Designing a minibinder against a DUF4783 domain-containing protein

The target was a DUF4783 domain-containing protein from Flavobacteriales.

Target sequence: MKKLVYTLMFLVGFATIGFAQEATEIAMTEGSAELEKSKTEGEYVFIFNGKTEADISAAASYYTHYFKVNFDESTQKISLAMVENDTRGRAVIMRFLVASGVRHVDVDGKVISVGDFMTSYLQ

Starting binder sequence: QINFSKEEKEAFFEALYQFFAQPIQPEEEPGKFSEEDKAQLRLFAKIAEHDPELKREFDRMMKAVQ

All complexes described here were modeled, and the binding outcomes drawn from them are predictions, not measurements.

The first candidate was Ala11Ser + Glu14Leu, in the binder's first helix. Ala11 had no steady target contact, while Glu14 formed a salt bridge with target Arg103. The candidate was expected to be a far weaker binder than the starting design, which was kept. No reliable complex emerged. Leucine cannot pair with arginine's charge and serine favors helices less than alanine, so either change could have contributed.

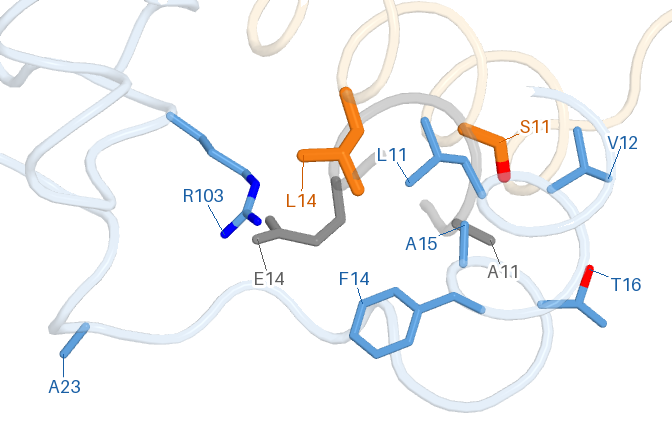
Ala11Ser + Glu14Leu near target Val12, Phe14 and Arg103, with old side chains gray, new ones orange and target residues blue. These views use one predicted model apiece and draw its polar contacts as dashes; the text counts only contacts that most of the models share.

Ala11Ile + Lys63Asn altered that same alanine and a third-helix lysine that grazed target Thr119 and Gln123. A much weaker binder was predicted, with no dependable placement on the target. Both new residues suit helices less well than the old ones, a possible cause that was not tested separately.

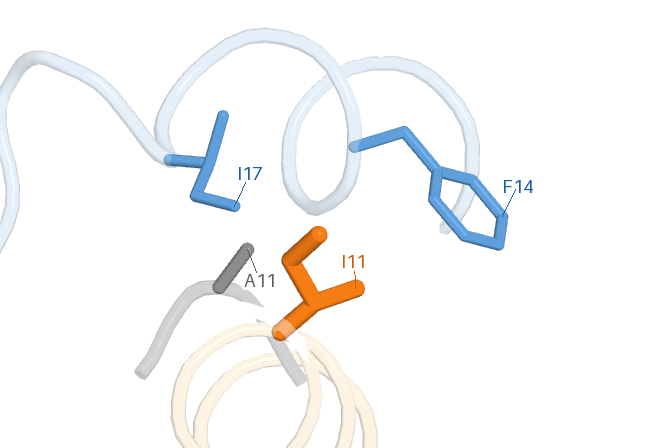
Ala11Ile beside target Phe14 and Ile17.

Next came Ile24Leu + Leu43Met. Ile24, in the loop after the binder's first helix, packed against target Tyr63 and Arg95, and Leu43, in the second helix, lay against target Leu8. This candidate was expected to be a stronger binder and became the best design so far. Leu24 kept the same partners, while Met43 had no steady contact. The binder shifted, bringing its Ala15 against target Phe10 and its Glu57 near the like-charged target Asp116. Leucine's different branching may have fitted the site better, but neither change can be credited alone.

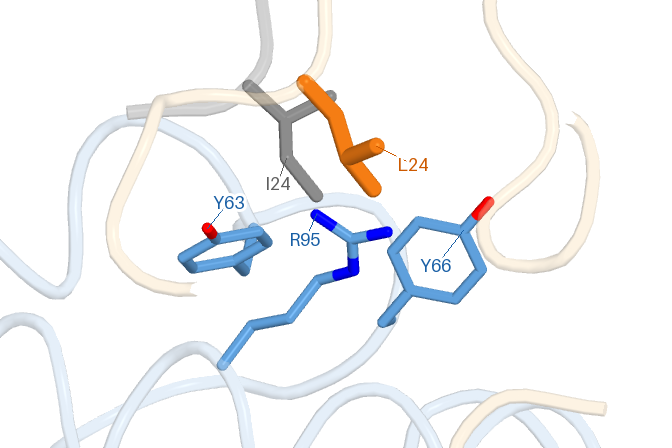
Ile24Leu with target Tyr63, Tyr66 and Arg95.

Pro23Val replaced a binder loop proline that rested on target Tyr62. The expectation was a far weaker binder than the best design so far, and modeling found no convincing pose. Valine is similarly nonpolar, so the loss probably concerned proline's ring, which restrains the backbone and stacks well on aromatic side chains.

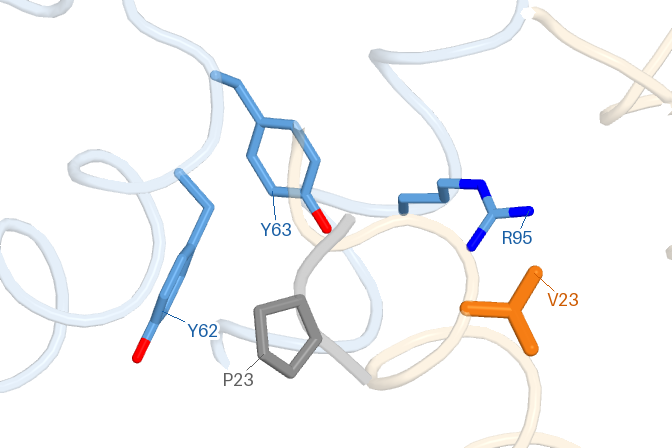
Pro23Val overlaid on the earlier pose, with target Tyr62, Tyr63 and Arg95.

Glu8Asn + Gln18Phe returned to the binder's first helix, where Glu8 by then had no steady contact and Gln18 only brushed target Arg103. The pair was expected to make a much weaker binder. It could not be placed reliably, and the sparse earlier contacts did not explain why.

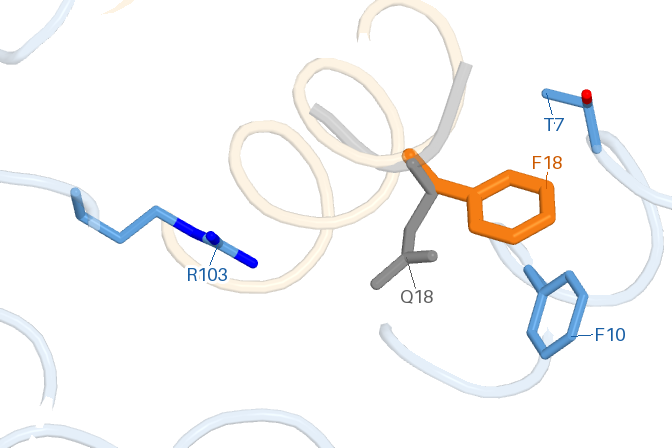
Gln18Phe near target Thr7, Phe10 and Arg103.

Phe20Trp enlarged an aromatic residue, late in the binder's first helix, that packed against target Met94. A stronger binder was expected, and the change was carried forward. Trp20 reached target Arg95 as well as Met94, suggesting that the broader ring covered more of this target helix. As the binder resettled, its Gln22 gained a backbone hydrogen bond to target Arg95 and its Val65 met target Ala91. Binder Ala15 and Leu24 lost their packing on target Phe10 and Tyr63, respectively.

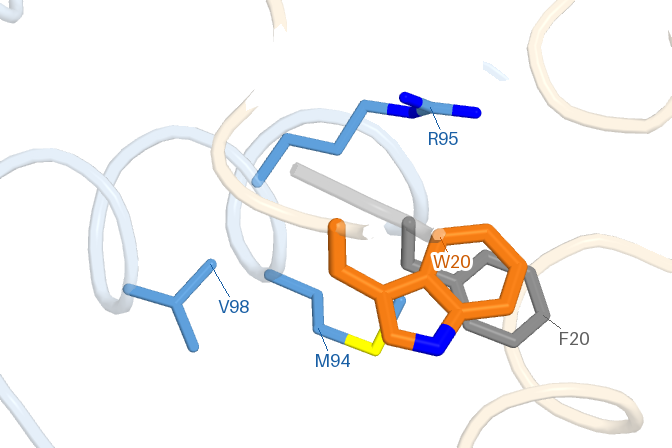
Phe20Trp with target Met94, Arg95 and Val98.

In Phe12Tyr + Lys46Glu, the first-helix phenylalanine had no steady target contact and the second-helix lysine lightly touched target Leu4. The candidate was expected to bind about as well as the best design so far, which stayed in place. Tyr12 packed on target Met9, Glu46 made no lasting contact, and binder Gln22 lost its bond to target Arg95. The gain and the losses may have offset each other.

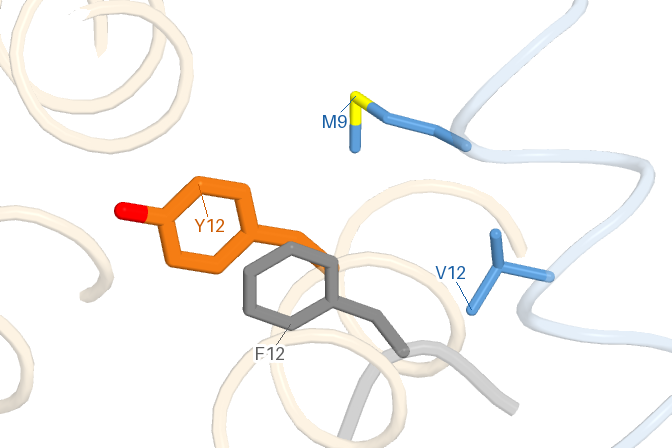
Phe12Tyr beside target Met9 and Val12.

Pro30Glu + Glu57Ala involved separate parts of the interface. Binder Pro30, in the loop, packed on target Arg88 and Val92 and made a backbone hydrogen bond to target Arg95. Binder Glu57, in the third helix, hydrogen-bonded to target Ser113 and the backbone of Gly115, while sitting near Asp116. The result was expected to be a far weaker binder. Neither new residue held a steady contact, and binder Val65 left target Ala91. In the shifted pose, binder Gln22, Leu24 and Glu28 gained contacts with target Tyr63, Val92 and Arg95, respectively. These apparently did not make up for the lost packing and hydrogen bonds, although each change's share was unknown.

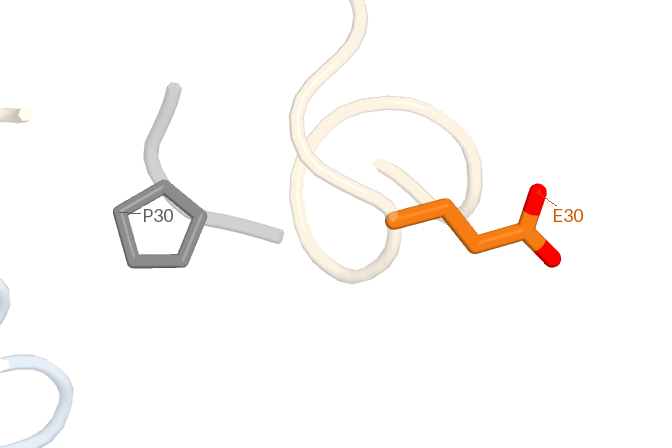
Pro30Glu with the old binder overlaid on the new pose and no target residue close enough to draw.

Glu10Leu put a nonpolar side chain at a first-helix position with no steady target contact. It was expected to give a stronger binder and joined the best design so far. Leu10 had no steady contact either, but the pose moved. Binder Tyr17 packed on target Val114, and binder Ala21 and Gln22 made backbone hydrogen bonds to target Tyr63. Gln22 gave up its bond to target Arg95, and binder Val65 left target Ala91. The benefit was probably indirect, perhaps through how the helix settled.

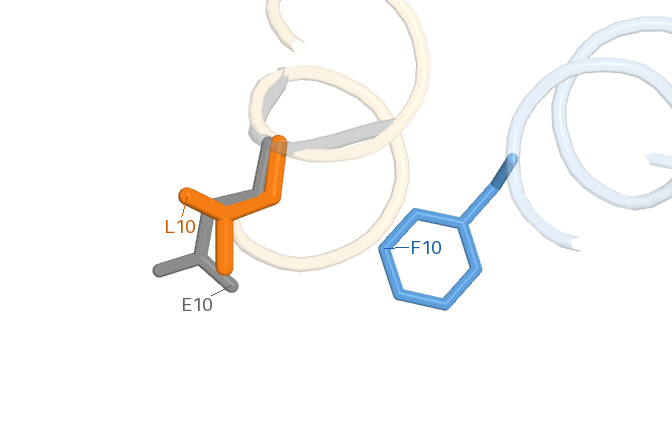
Glu10Leu near target Phe10, with the old binder overlaid on the new pose.

Gln22Leu + Pro26Glu changed the binder's loop, where Gln22 had its backbone bond to target Tyr63 and Pro26 lay against target His65. Modeling pointed to a much weaker binder and produced no trustworthy complex. A disturbed loop shape was plausible, but this candidate alone could not show which change mattered.

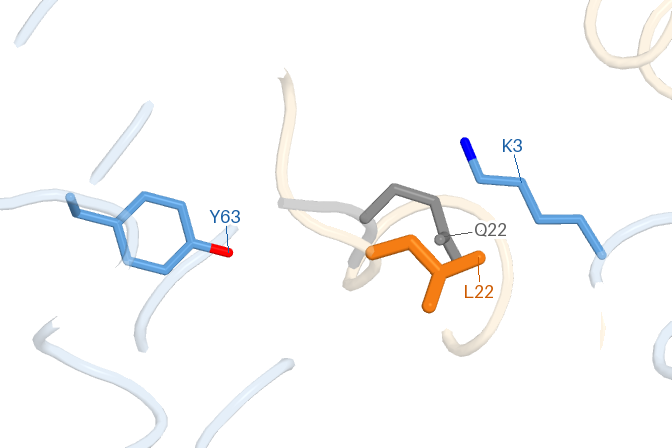
Gln22Leu near target Lys3 and Tyr63.

Glu28Gly removed a binder loop side chain that only grazed target Tyr66. This candidate was expected to be a far weaker binder and had no reliable pose. So light a contact hardly explained the loss. Glycine's flexibility may have loosened the loop, or the negative charge may have mattered.

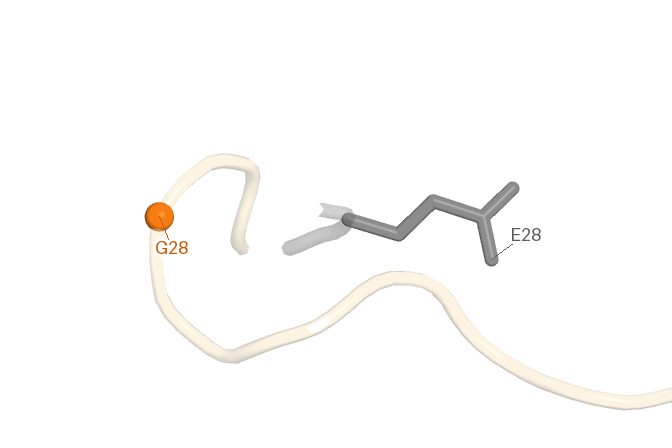
Glu28Gly overlaid on the earlier pose, with no target residue close enough to draw.

Gln22Leu was then tried alone, replacing the glutamine whose backbone bonded to target Tyr63. A far weaker binder was predicted, without a credible placement, so this change was sufficient for a large loss. Leucine could in principle make the same backbone bond, which suggests that the polar side chain helped in a way the contacts did not reveal.

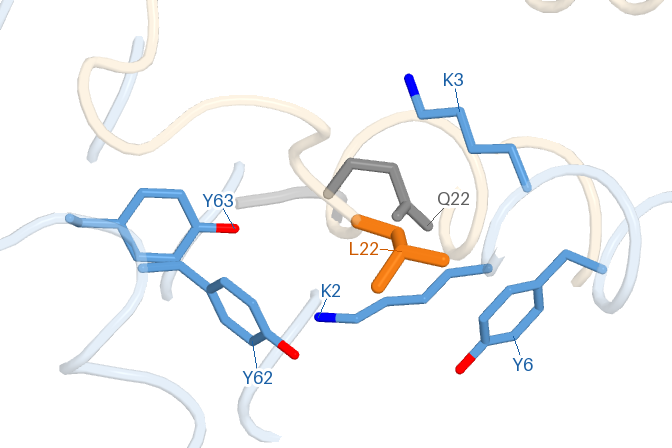
Gln22Leu with target Lys2, Lys3, Tyr6, Tyr62 and Tyr63.

Gln22Leu + Glu27Gln paired that change beside target Tyr63 with removal of a charge from binder Glu27, a loop residue without steady contacts. It was expected to be a much weaker binder, and no dependable complex formed. Leu22 could account for this by itself, so little was learned about position 27.

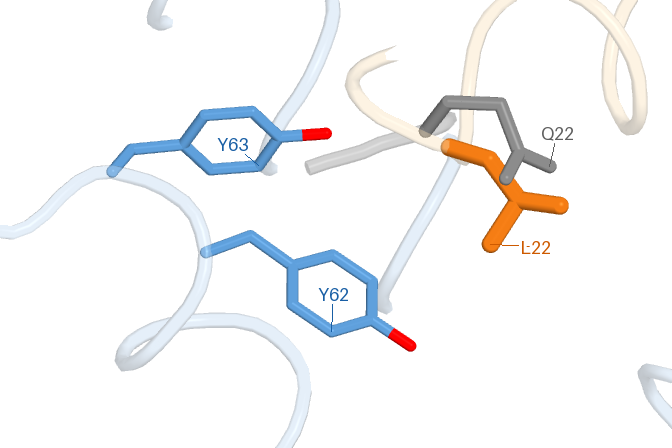
Gln22Leu overlaid on the earlier pose, with target Tyr62 and Tyr63.

Leu24Pro altered a binder loop residue that now packed among target Tyr63, Tyr66, Val92 and Arg95 and shared a backbone-to-backbone hydrogen bond with target Tyr62. The prediction was for a far weaker binder, with no settled pose. Proline reaches less far than leucine or isoleucine and has no backbone NH to donate, so it may have disrupted both the packing and the bond.

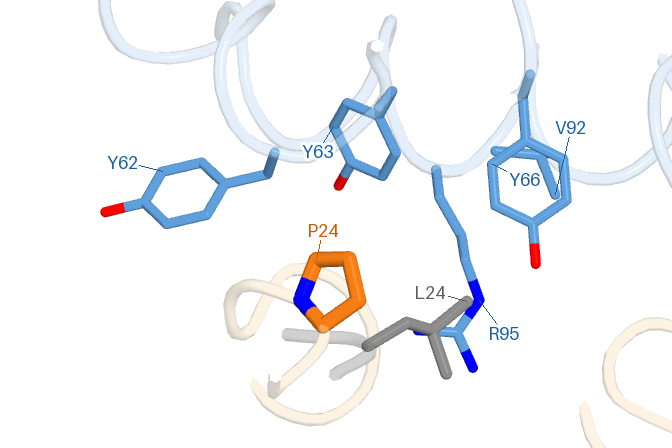
Leu24Pro among target Tyr62, Tyr63, Tyr66, Val92 and Arg95.

Pro26Glu, on its own, replaced the binder proline resting on target His65. A much weaker binder was expected. Glu26 found no steady partner and the pose shifted, breaking binder Glu29's salt bridge with target Arg88 and binder Lys63's backbone bond to target Gln123. The proline probably helped position the loop as well as providing packing.

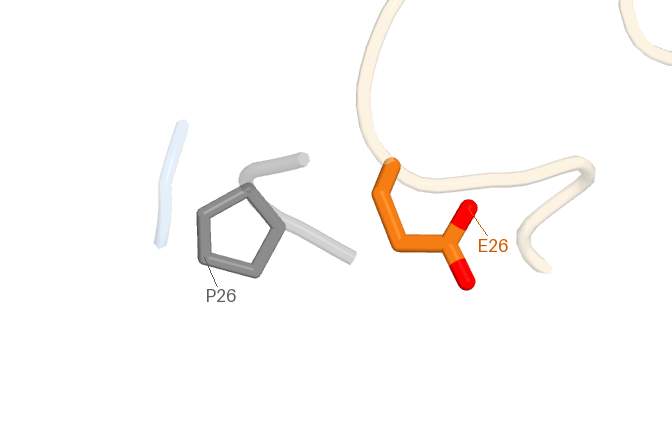
Pro26Glu with the old binder overlaid on the new pose and no target residue close enough to draw.

Glu27Gln + Val65Thr combined a loop position lacking steady contact with a valine near the binder's C-terminus that just touched target Arg95. This was expected to be a far weaker binder, and its placement was unreliable. Both changes roughly preserve size, and the contacts offered no clear explanation.

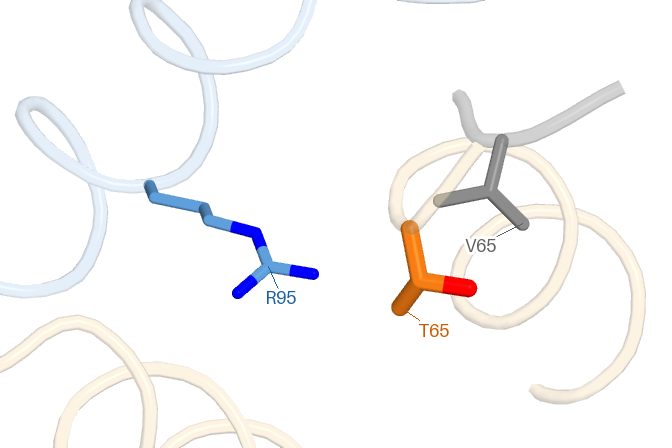
Val65Thr beside target Arg95.

Gln25Asp + Glu28Gly changed binder loop residues that, respectively, had no steady contact and skimmed target Tyr66. The candidate was predicted to be a much weaker binder and yielded no convincing pose. Gly28 had already produced such a loss alone, leaving the effect of Asp25 unknown.

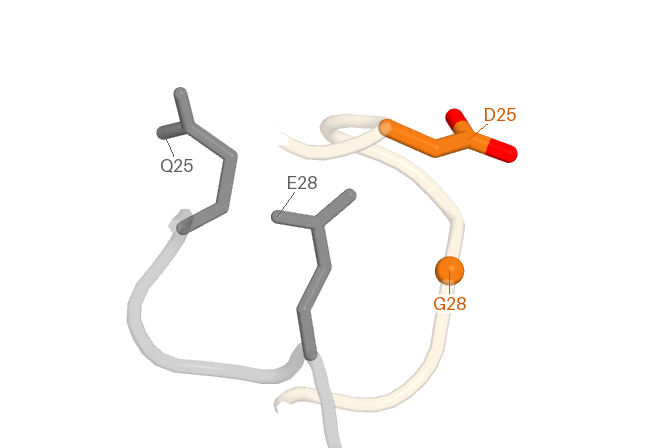
Gln25Asp + Glu28Gly overlaid on the earlier pose, with no target residue close enough to draw.

The best design overall carried Glu10Leu + Phe20Trp + Ile24Leu + Leu43Met. It was expected to be a far stronger binder than the starting design, and its interface was modeled with confidence.

Final binder sequence: QINFSKEEKLAFFEALYQFWAQPLQPEEEPGKFSEEDKAQLRMFAKIAEHDPELKREFDRMMKAVQ

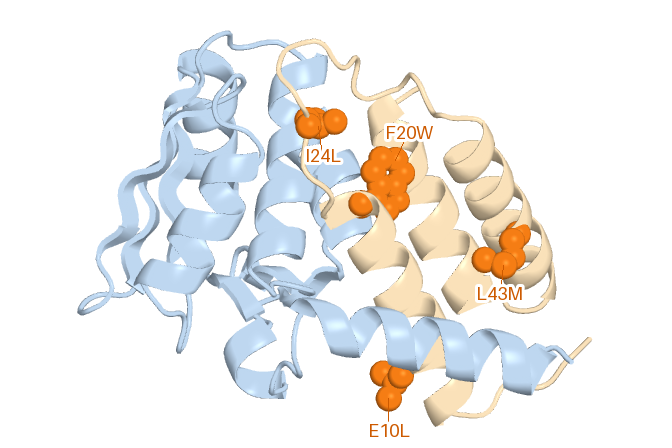
The whole final complex, with the target pale blue, the binder pale orange and side chains that differ from the start as orange spheres.

For this target, the predictions favored a large aromatic at binder position 20, with tryptophan covering target Met94 and Arg95, and an aliphatic side chain such as leucine at 24, among target Tyr63, Tyr66, Val92 and Arg95. They favored keeping the surrounding binder loop intact, with glutamine at 22, prolines at 23 and 26 against target Tyr62 and His65, and glutamate at 28. Away from direct contact, leucine was preferred to glutamate at binder position 10.

Other parts of the modeled interface were not tested singly. Binder Tyr17 and Ala21 packed around target Val98, and binder Pro30 against target Tyr66, Arg88 and Val92. Binder Glu14 and Glu29 paired with target Arg103 and Arg88. In the binder's third helix, Arg56 and Arg60 paired with target Asp116, Glu57 bonded to target Ser113 and Gly115, and Met61 and Ala64 packed on target Met94 and Met118.

The predictions argued most clearly against valine at binder position 23, glutamate at 26, leucine at 22, proline at 24 and glycine at 28. Paired changes that removed Glu14, or Pro30 and Glu57, also fared badly, and even residues with little target contact were not reliably safe to replace.